# Nanobody substitutions against an ELMO domain-containing protein

The target is an ELMO domain-containing protein from Mesangiospermae.

Target sequence: MKESFRRLLFKQDGDRAMWEYPFAVAGINVSFMLIQMLDLYSAKPRCLPGINFVRLLAENEEAFDVLYCIAFEMMDAQWLAMHASYMEFNEVLQVTRTQLQRELSLEDINRIHDLPAYNLLYH

Starting nanobody, numbered sequentially along the chain: EVQLAESGGGLVEPGGSLRLSCAASGRTKYLISMGWGRQAPGKQRELVATIINDRIIKYVDSVKGRFTISRDNAKNTVYLQMNSLKPEDTAVYYCNAKNLGRRFRVLDSWGQGTQVTVSS

All structures and binding outcomes here are computational estimates, and none has been measured.

## Phenylalanine 104 to serine

What happens on changing phenylalanine 104 to serine in the binder's CDR3?

Prediction: The substitution is predicted to be strongly deleterious. In the template, the best design so far, Phe104 rests against target Ile70, Glu73, Met74, Leu120 and Leu121. The mutant has no reliable bound model, probably because a small polar side chain cannot cover this largely hydrophobic, helical patch. Phe104 stays.

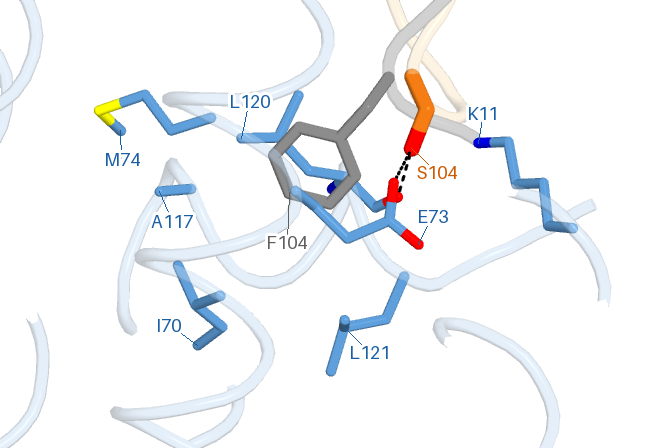
Phenylalanine 104 (gray) to serine (orange), with target residues in blue, including Ile70, Met74, Leu120 and Leu121. In every panel, a dashed line is a polar contact in that particular model; the text follows the consensus of the predictions, so the two can differ.

## Isoleucine 52 to proline

How does the binder respond to changing isoleucine 52 to proline in CDR2?

Prediction: Predicted binding is greatly reduced. Ile52 lies against target Met82, whereas the mutant cannot be placed with confidence. Proline restricts the backbone and lacks an amide hydrogen, so it may distort CDR2 as well as disturb that nonpolar contact. The template is unchanged.

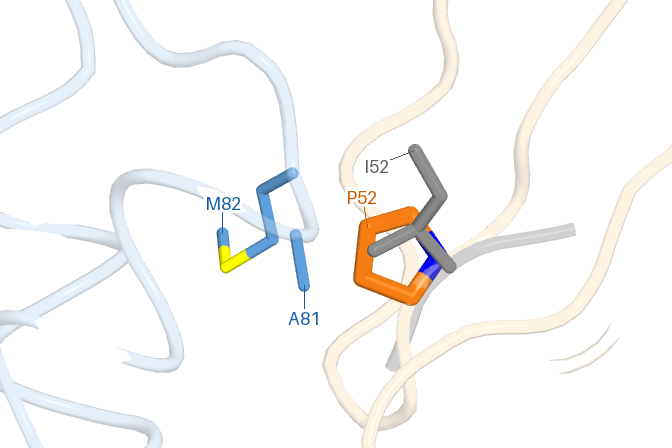
Isoleucine 52 to proline, beside target Ala81 and Met82.

## Asparagine 53 to serine

What follows from changing the next CDR2 residue, asparagine 53, to serine?

Prediction: This is predicted to be about neutral. Asn53 hydrogen-bonds to target Gln78 and touches target Val95, while serine keeps only the Val95 contact. The hydrogen bond apparently adds little, perhaps because water can replace it. With no clear gain, Asn53 is retained.

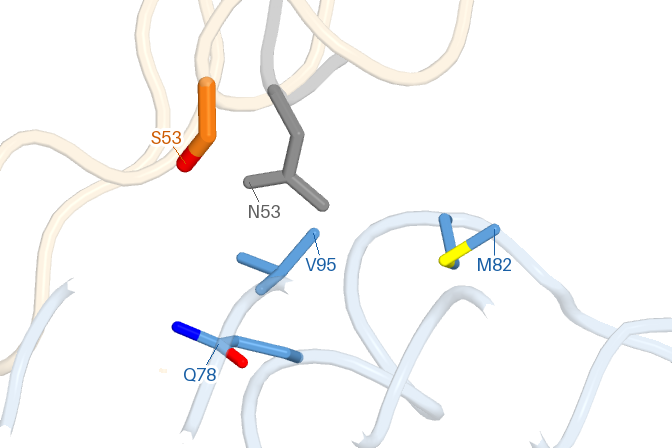
Asparagine 53 to serine, with target Gln78, Met82 and Val95.

## Glycine 101 to alanine

Does adding a methyl group in CDR3, glycine 101 to alanine, matter?

Prediction: The mutant is a far poorer predicted binder. Gly101 only grazes target Leu120, yet with alanine no dependable complex emerges. So slight a contact does not explain the result; the loop may need a backbone shape that glycine adopts more easily. Gly101 stays.

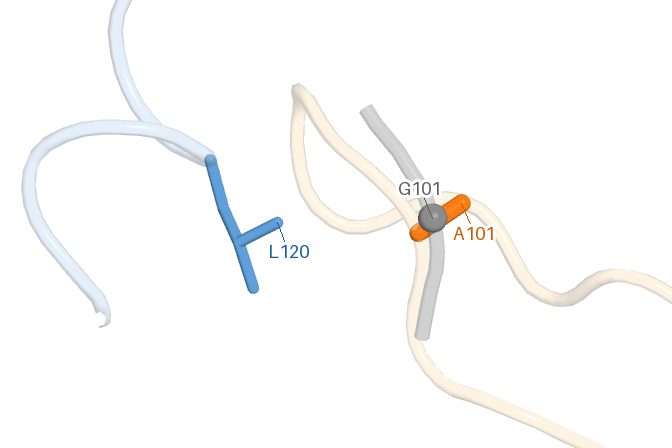
Glycine 101 to alanine, overlaid on the template's pose near target Leu120.

## Arginine 102 to serine

What is the effect of changing arginine 102 to serine, also in CDR3?

Prediction: It is predicted to impair binding severely. The binder's Arg102 leans on target His123, at the end of the target sequence, and the mutant's placement is uncertain. Serine may be too short to supply that contact, and it is not adopted.

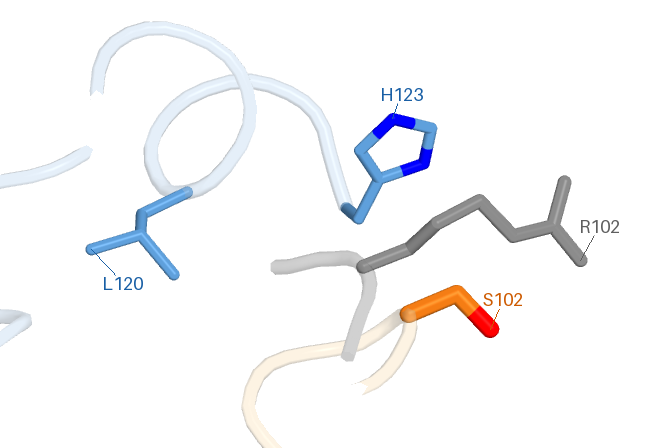
Arginine 102 to serine, near target Leu120 and His123.

## Tyrosine 30 to phenylalanine

What if CDR1 loses a hydroxyl, through tyrosine 30 to phenylalanine?

Prediction: Predicted binding is essentially unchanged. Tyr30 touches target Met74, Gln99, Glu103, Pro116, Ala117 and Leu120, with hydrogen bonds to Glu103 and the Ala117 backbone. Phenylalanine keeps only the packing against Pro116, Ala117 and Leu120. Elsewhere, binder Phe104 gains target Ala117 and binder Ile32 loses target Ala81. The ring seems to matter more than the hydrogen bonds. The template keeps Tyr30.

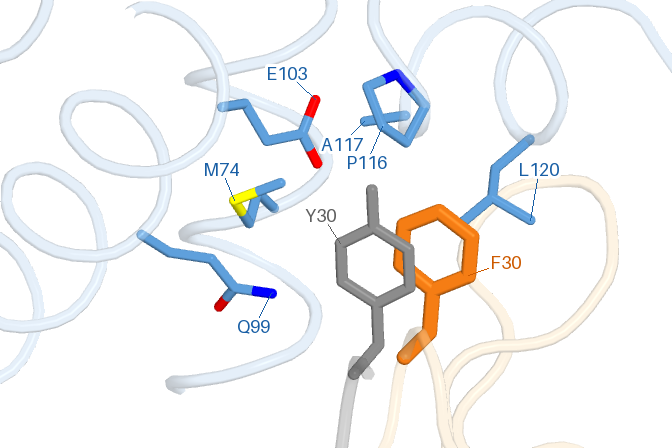
Tyrosine 30 to phenylalanine, with target residues including Glu103, Pro116, Ala117 and Leu120.

## Arginine 102 to threonine

How does the binder fare with arginine 102 to threonine?

Prediction: It is expected to be a much weaker binder. Where arginine meets target His123, threonine yields no trustworthy bound arrangement. Its short, branched side chain presumably cannot match arginine's reach or charge, so Arg102 remains.

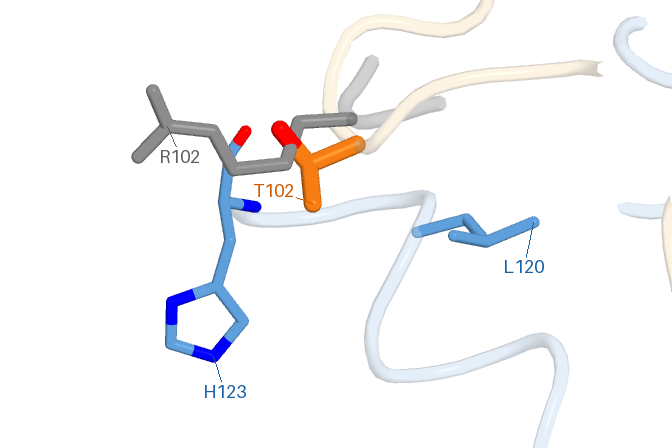
Arginine 102 to threonine, superimposed on the template's pose by target Leu120 and His123.

## Arginine 102 to asparagine

And what of an amide at this binder position, arginine 102 to asparagine?

Prediction: Predicted binding is again sharply reduced, and no reliable model shows what becomes of the contact with target His123. All three replacements are shorter and uncharged, so length, charge or both could be responsible. Arg102 is kept.

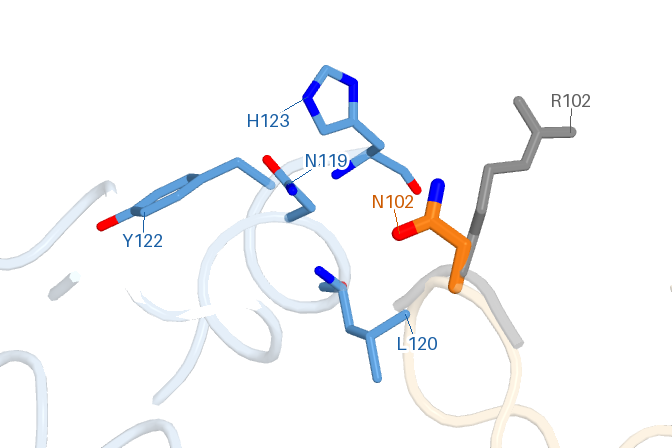
Arginine 102 to asparagine, overlaid on the template's pose with target Asn119, Leu120, Tyr122 and His123.

## Isoleucine 52 to phenylalanine

What does a ring in CDR2 do, with isoleucine 52 to phenylalanine?

Prediction: The substitution is predicted to be beneficial. Both side chains contact target Met82, and binder Ile32 loses its contact with target Ala81. Aromatic rings often pair well with methionine, so a better fit against the same partner is a plausible reason. Phe52 enters the template.

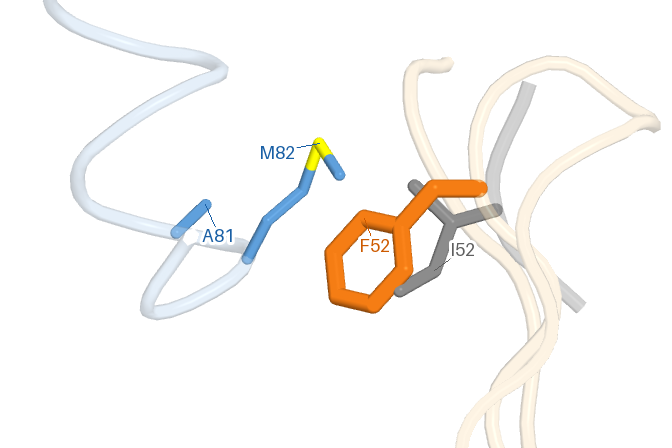
Isoleucine 52 to phenylalanine, beside target Ala81 and Met82.

## Asparagine 99 to serine

With Phe52 in place, what comes of changing asparagine 99 to serine in CDR3?

Prediction: This mutant is a better predicted binder. Neither residue touches the target consistently, so contacts do not explain the gain; an effect on loop shape is possible. Ser99 is carried forward with Phe52.

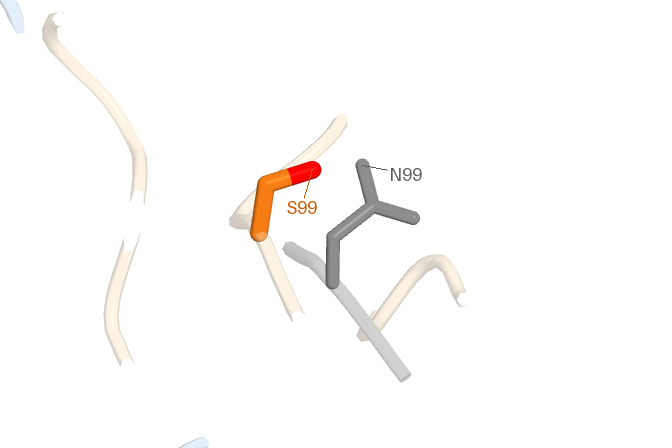
Asparagine 99 to serine, with no target residue near enough to draw.

## Leucine 100 to tyrosine

How does the new template take leucine 100 to tyrosine in CDR3?

Prediction: The change is predicted to impair binding greatly. Leu100 sits against target Met74 and Leu120. Tyrosine keeps Leu120 but leaves Met74, reaching target Pro116 and Ala117 and hydrogen-bonding to Glu103.

The binder also shifts. Its Lys29 and Phe52 gain target Leu106 and Val95, respectively, while its Tyr30, Ile32 and Arg102 lose target Leu120, Gln78 and His123. The larger ring appears to make new contacts at the expense of more useful ones. Leu100 stays.

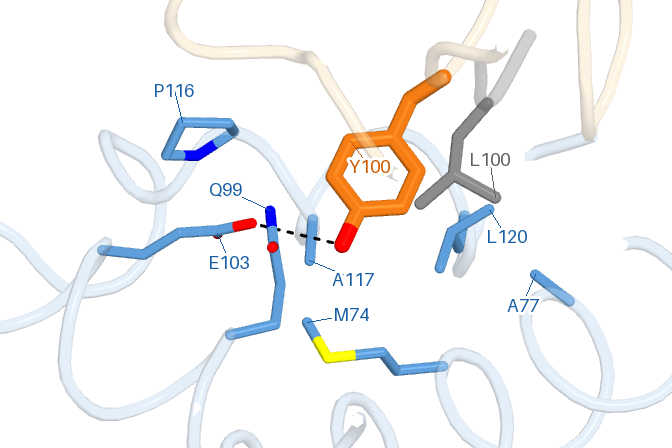
Leucine 100 to tyrosine, with target residues including Met74, Glu103, Pro116 and Leu120.

## Isoleucine 56 to histidine

What results from changing isoleucine 56 to histidine in CDR2?

Prediction: It is predicted to be highly deleterious. In the template, Ile56 nestles against target Met82, Glu91 and Val95, but the mutant finds no convincing position on the target. A polar imidazole probably suits the methionine and valine less well than an aliphatic side chain does. Ile56 is retained.

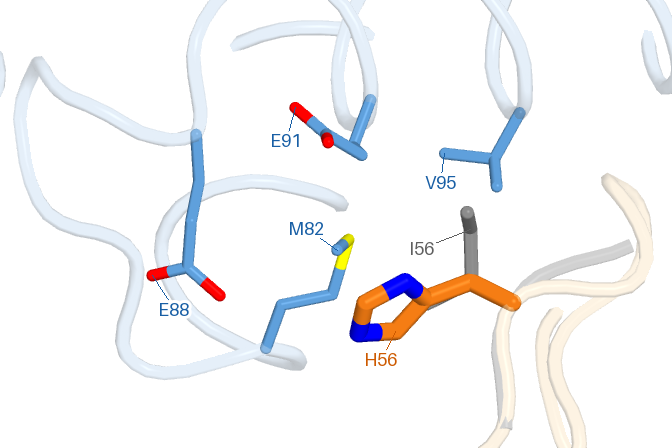
Isoleucine 56 to histidine, laid over the template's pose with target Met82, Glu88, Glu91 and Val95.

## Valine 106 to threonine

Does a swap of similar size in CDR3, valine 106 to threonine, make a difference?

Prediction: Predicted binding is reduced. Val106 fits against target Ala77 and Ala81, which threonine only brushes. Trading a methyl for a hydroxyl likely costs nonpolar contact, and alanine side chains offer no hydrogen bond in return. Val106 remains.

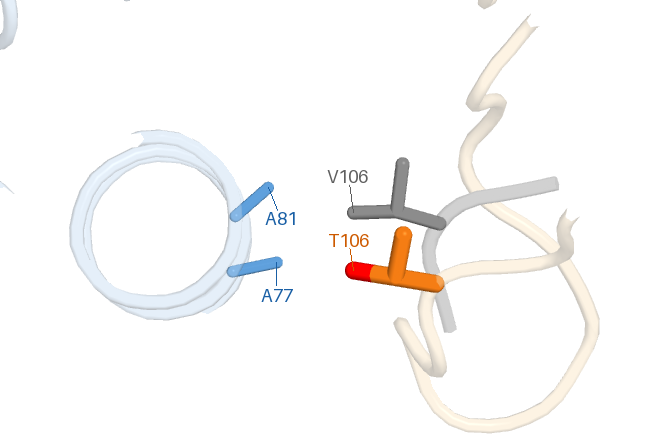
Valine 106 to threonine, opposite target Ala77 and Ala81.

## Leucine 100 to histidine

What about changing the binder's leucine 100 to histidine?

Prediction: The mutant is expected to be a weaker binder. Histidine preserves the contacts with target Met74 and Leu120 and adds a hydrogen bond to target Gln99. Meanwhile, binder Ile32 trades target Gln78 for Ala81, and binder Ile56 loses target Met82. As with tyrosine, a new hydrogen bond seems not to repay disturbed packing elsewhere. Leu100 is kept.

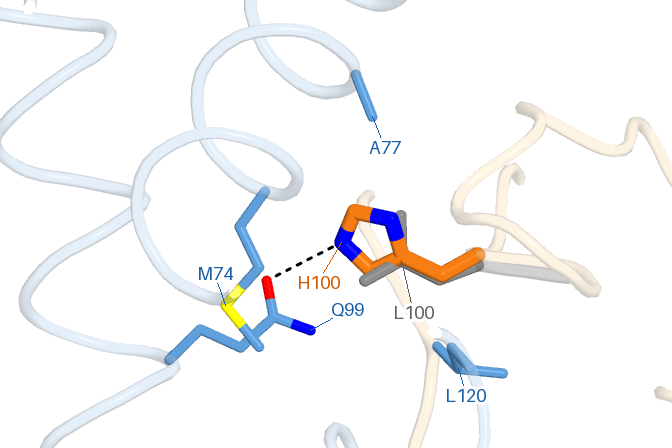
Leucine 100 to histidine, with target Met74, Ala77, Gln99 and Leu120.

## Leucine 31 to tyrosine

What happens in CDR1 with leucine 31 to tyrosine?

Prediction: This is a far poorer predicted binder. Leu31 makes only glancing contact with target Gln99, and the mutant complex cannot be modelled confidently. The contacts give no clear cause, though the bulkier ring might reshape CDR1. Leu31 stays.

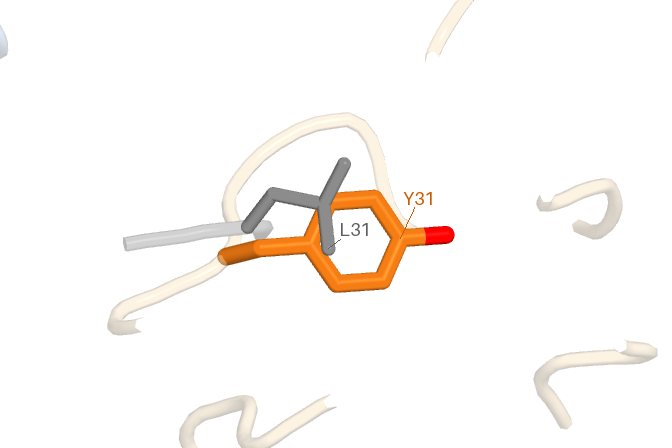
Leucine 31 to tyrosine, with no target residue close enough to show.

## The resulting design and what the target favors

The best design overall combines isoleucine 52 to phenylalanine with asparagine 99 to serine. It is a far better predicted binder than the starting nanobody, and its interface is modelled with moderate confidence.

Final sequence: EVQLAESGGGLVEPGGSLRLSCAASGRTKYLISMGWGRQAPGKQRELVATIFNDRIIKYVDSVKGRFTISRDNAKNTVYLQMNSLKPEDTAVYYCNAKSLGRRFRVLDSWGQGTQVTVSS

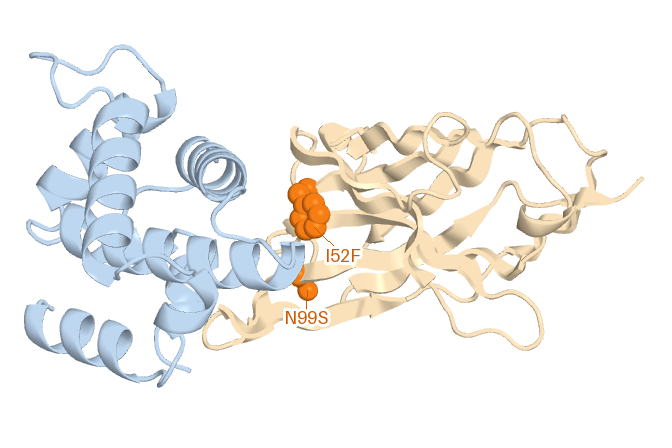
The final complex, with the target pale blue, the binder pale orange and the substituted side chains, Phe52 and Ser99, as orange spheres.

The predictions favor nonpolar side chains against the target's helices. In CDR3, that means a large hydrophobic Phe104 on the patch around target Ile70, Met74 and Leu120, an aliphatic Leu100 on target Met74 and Leu120, and Val106 on target Ala77 and Ala81. In CDR2, aromatic Phe52 and aliphatic Ile56 share target Met82.

The models also favor the binder's long, charged Arg102 beside target His123, along with Ser99, Gly101 and Leu31, which may act through loop shape. Binder position 30 accepts tyrosine or phenylalanine, and position 53 asparagine or serine. The predictions argue against proline at 52, short neutral residues at 102, alanine at 101, tyrosine at 31, and polar replacements at 56, 100, 104 or 106, even where these add a hydrogen bond.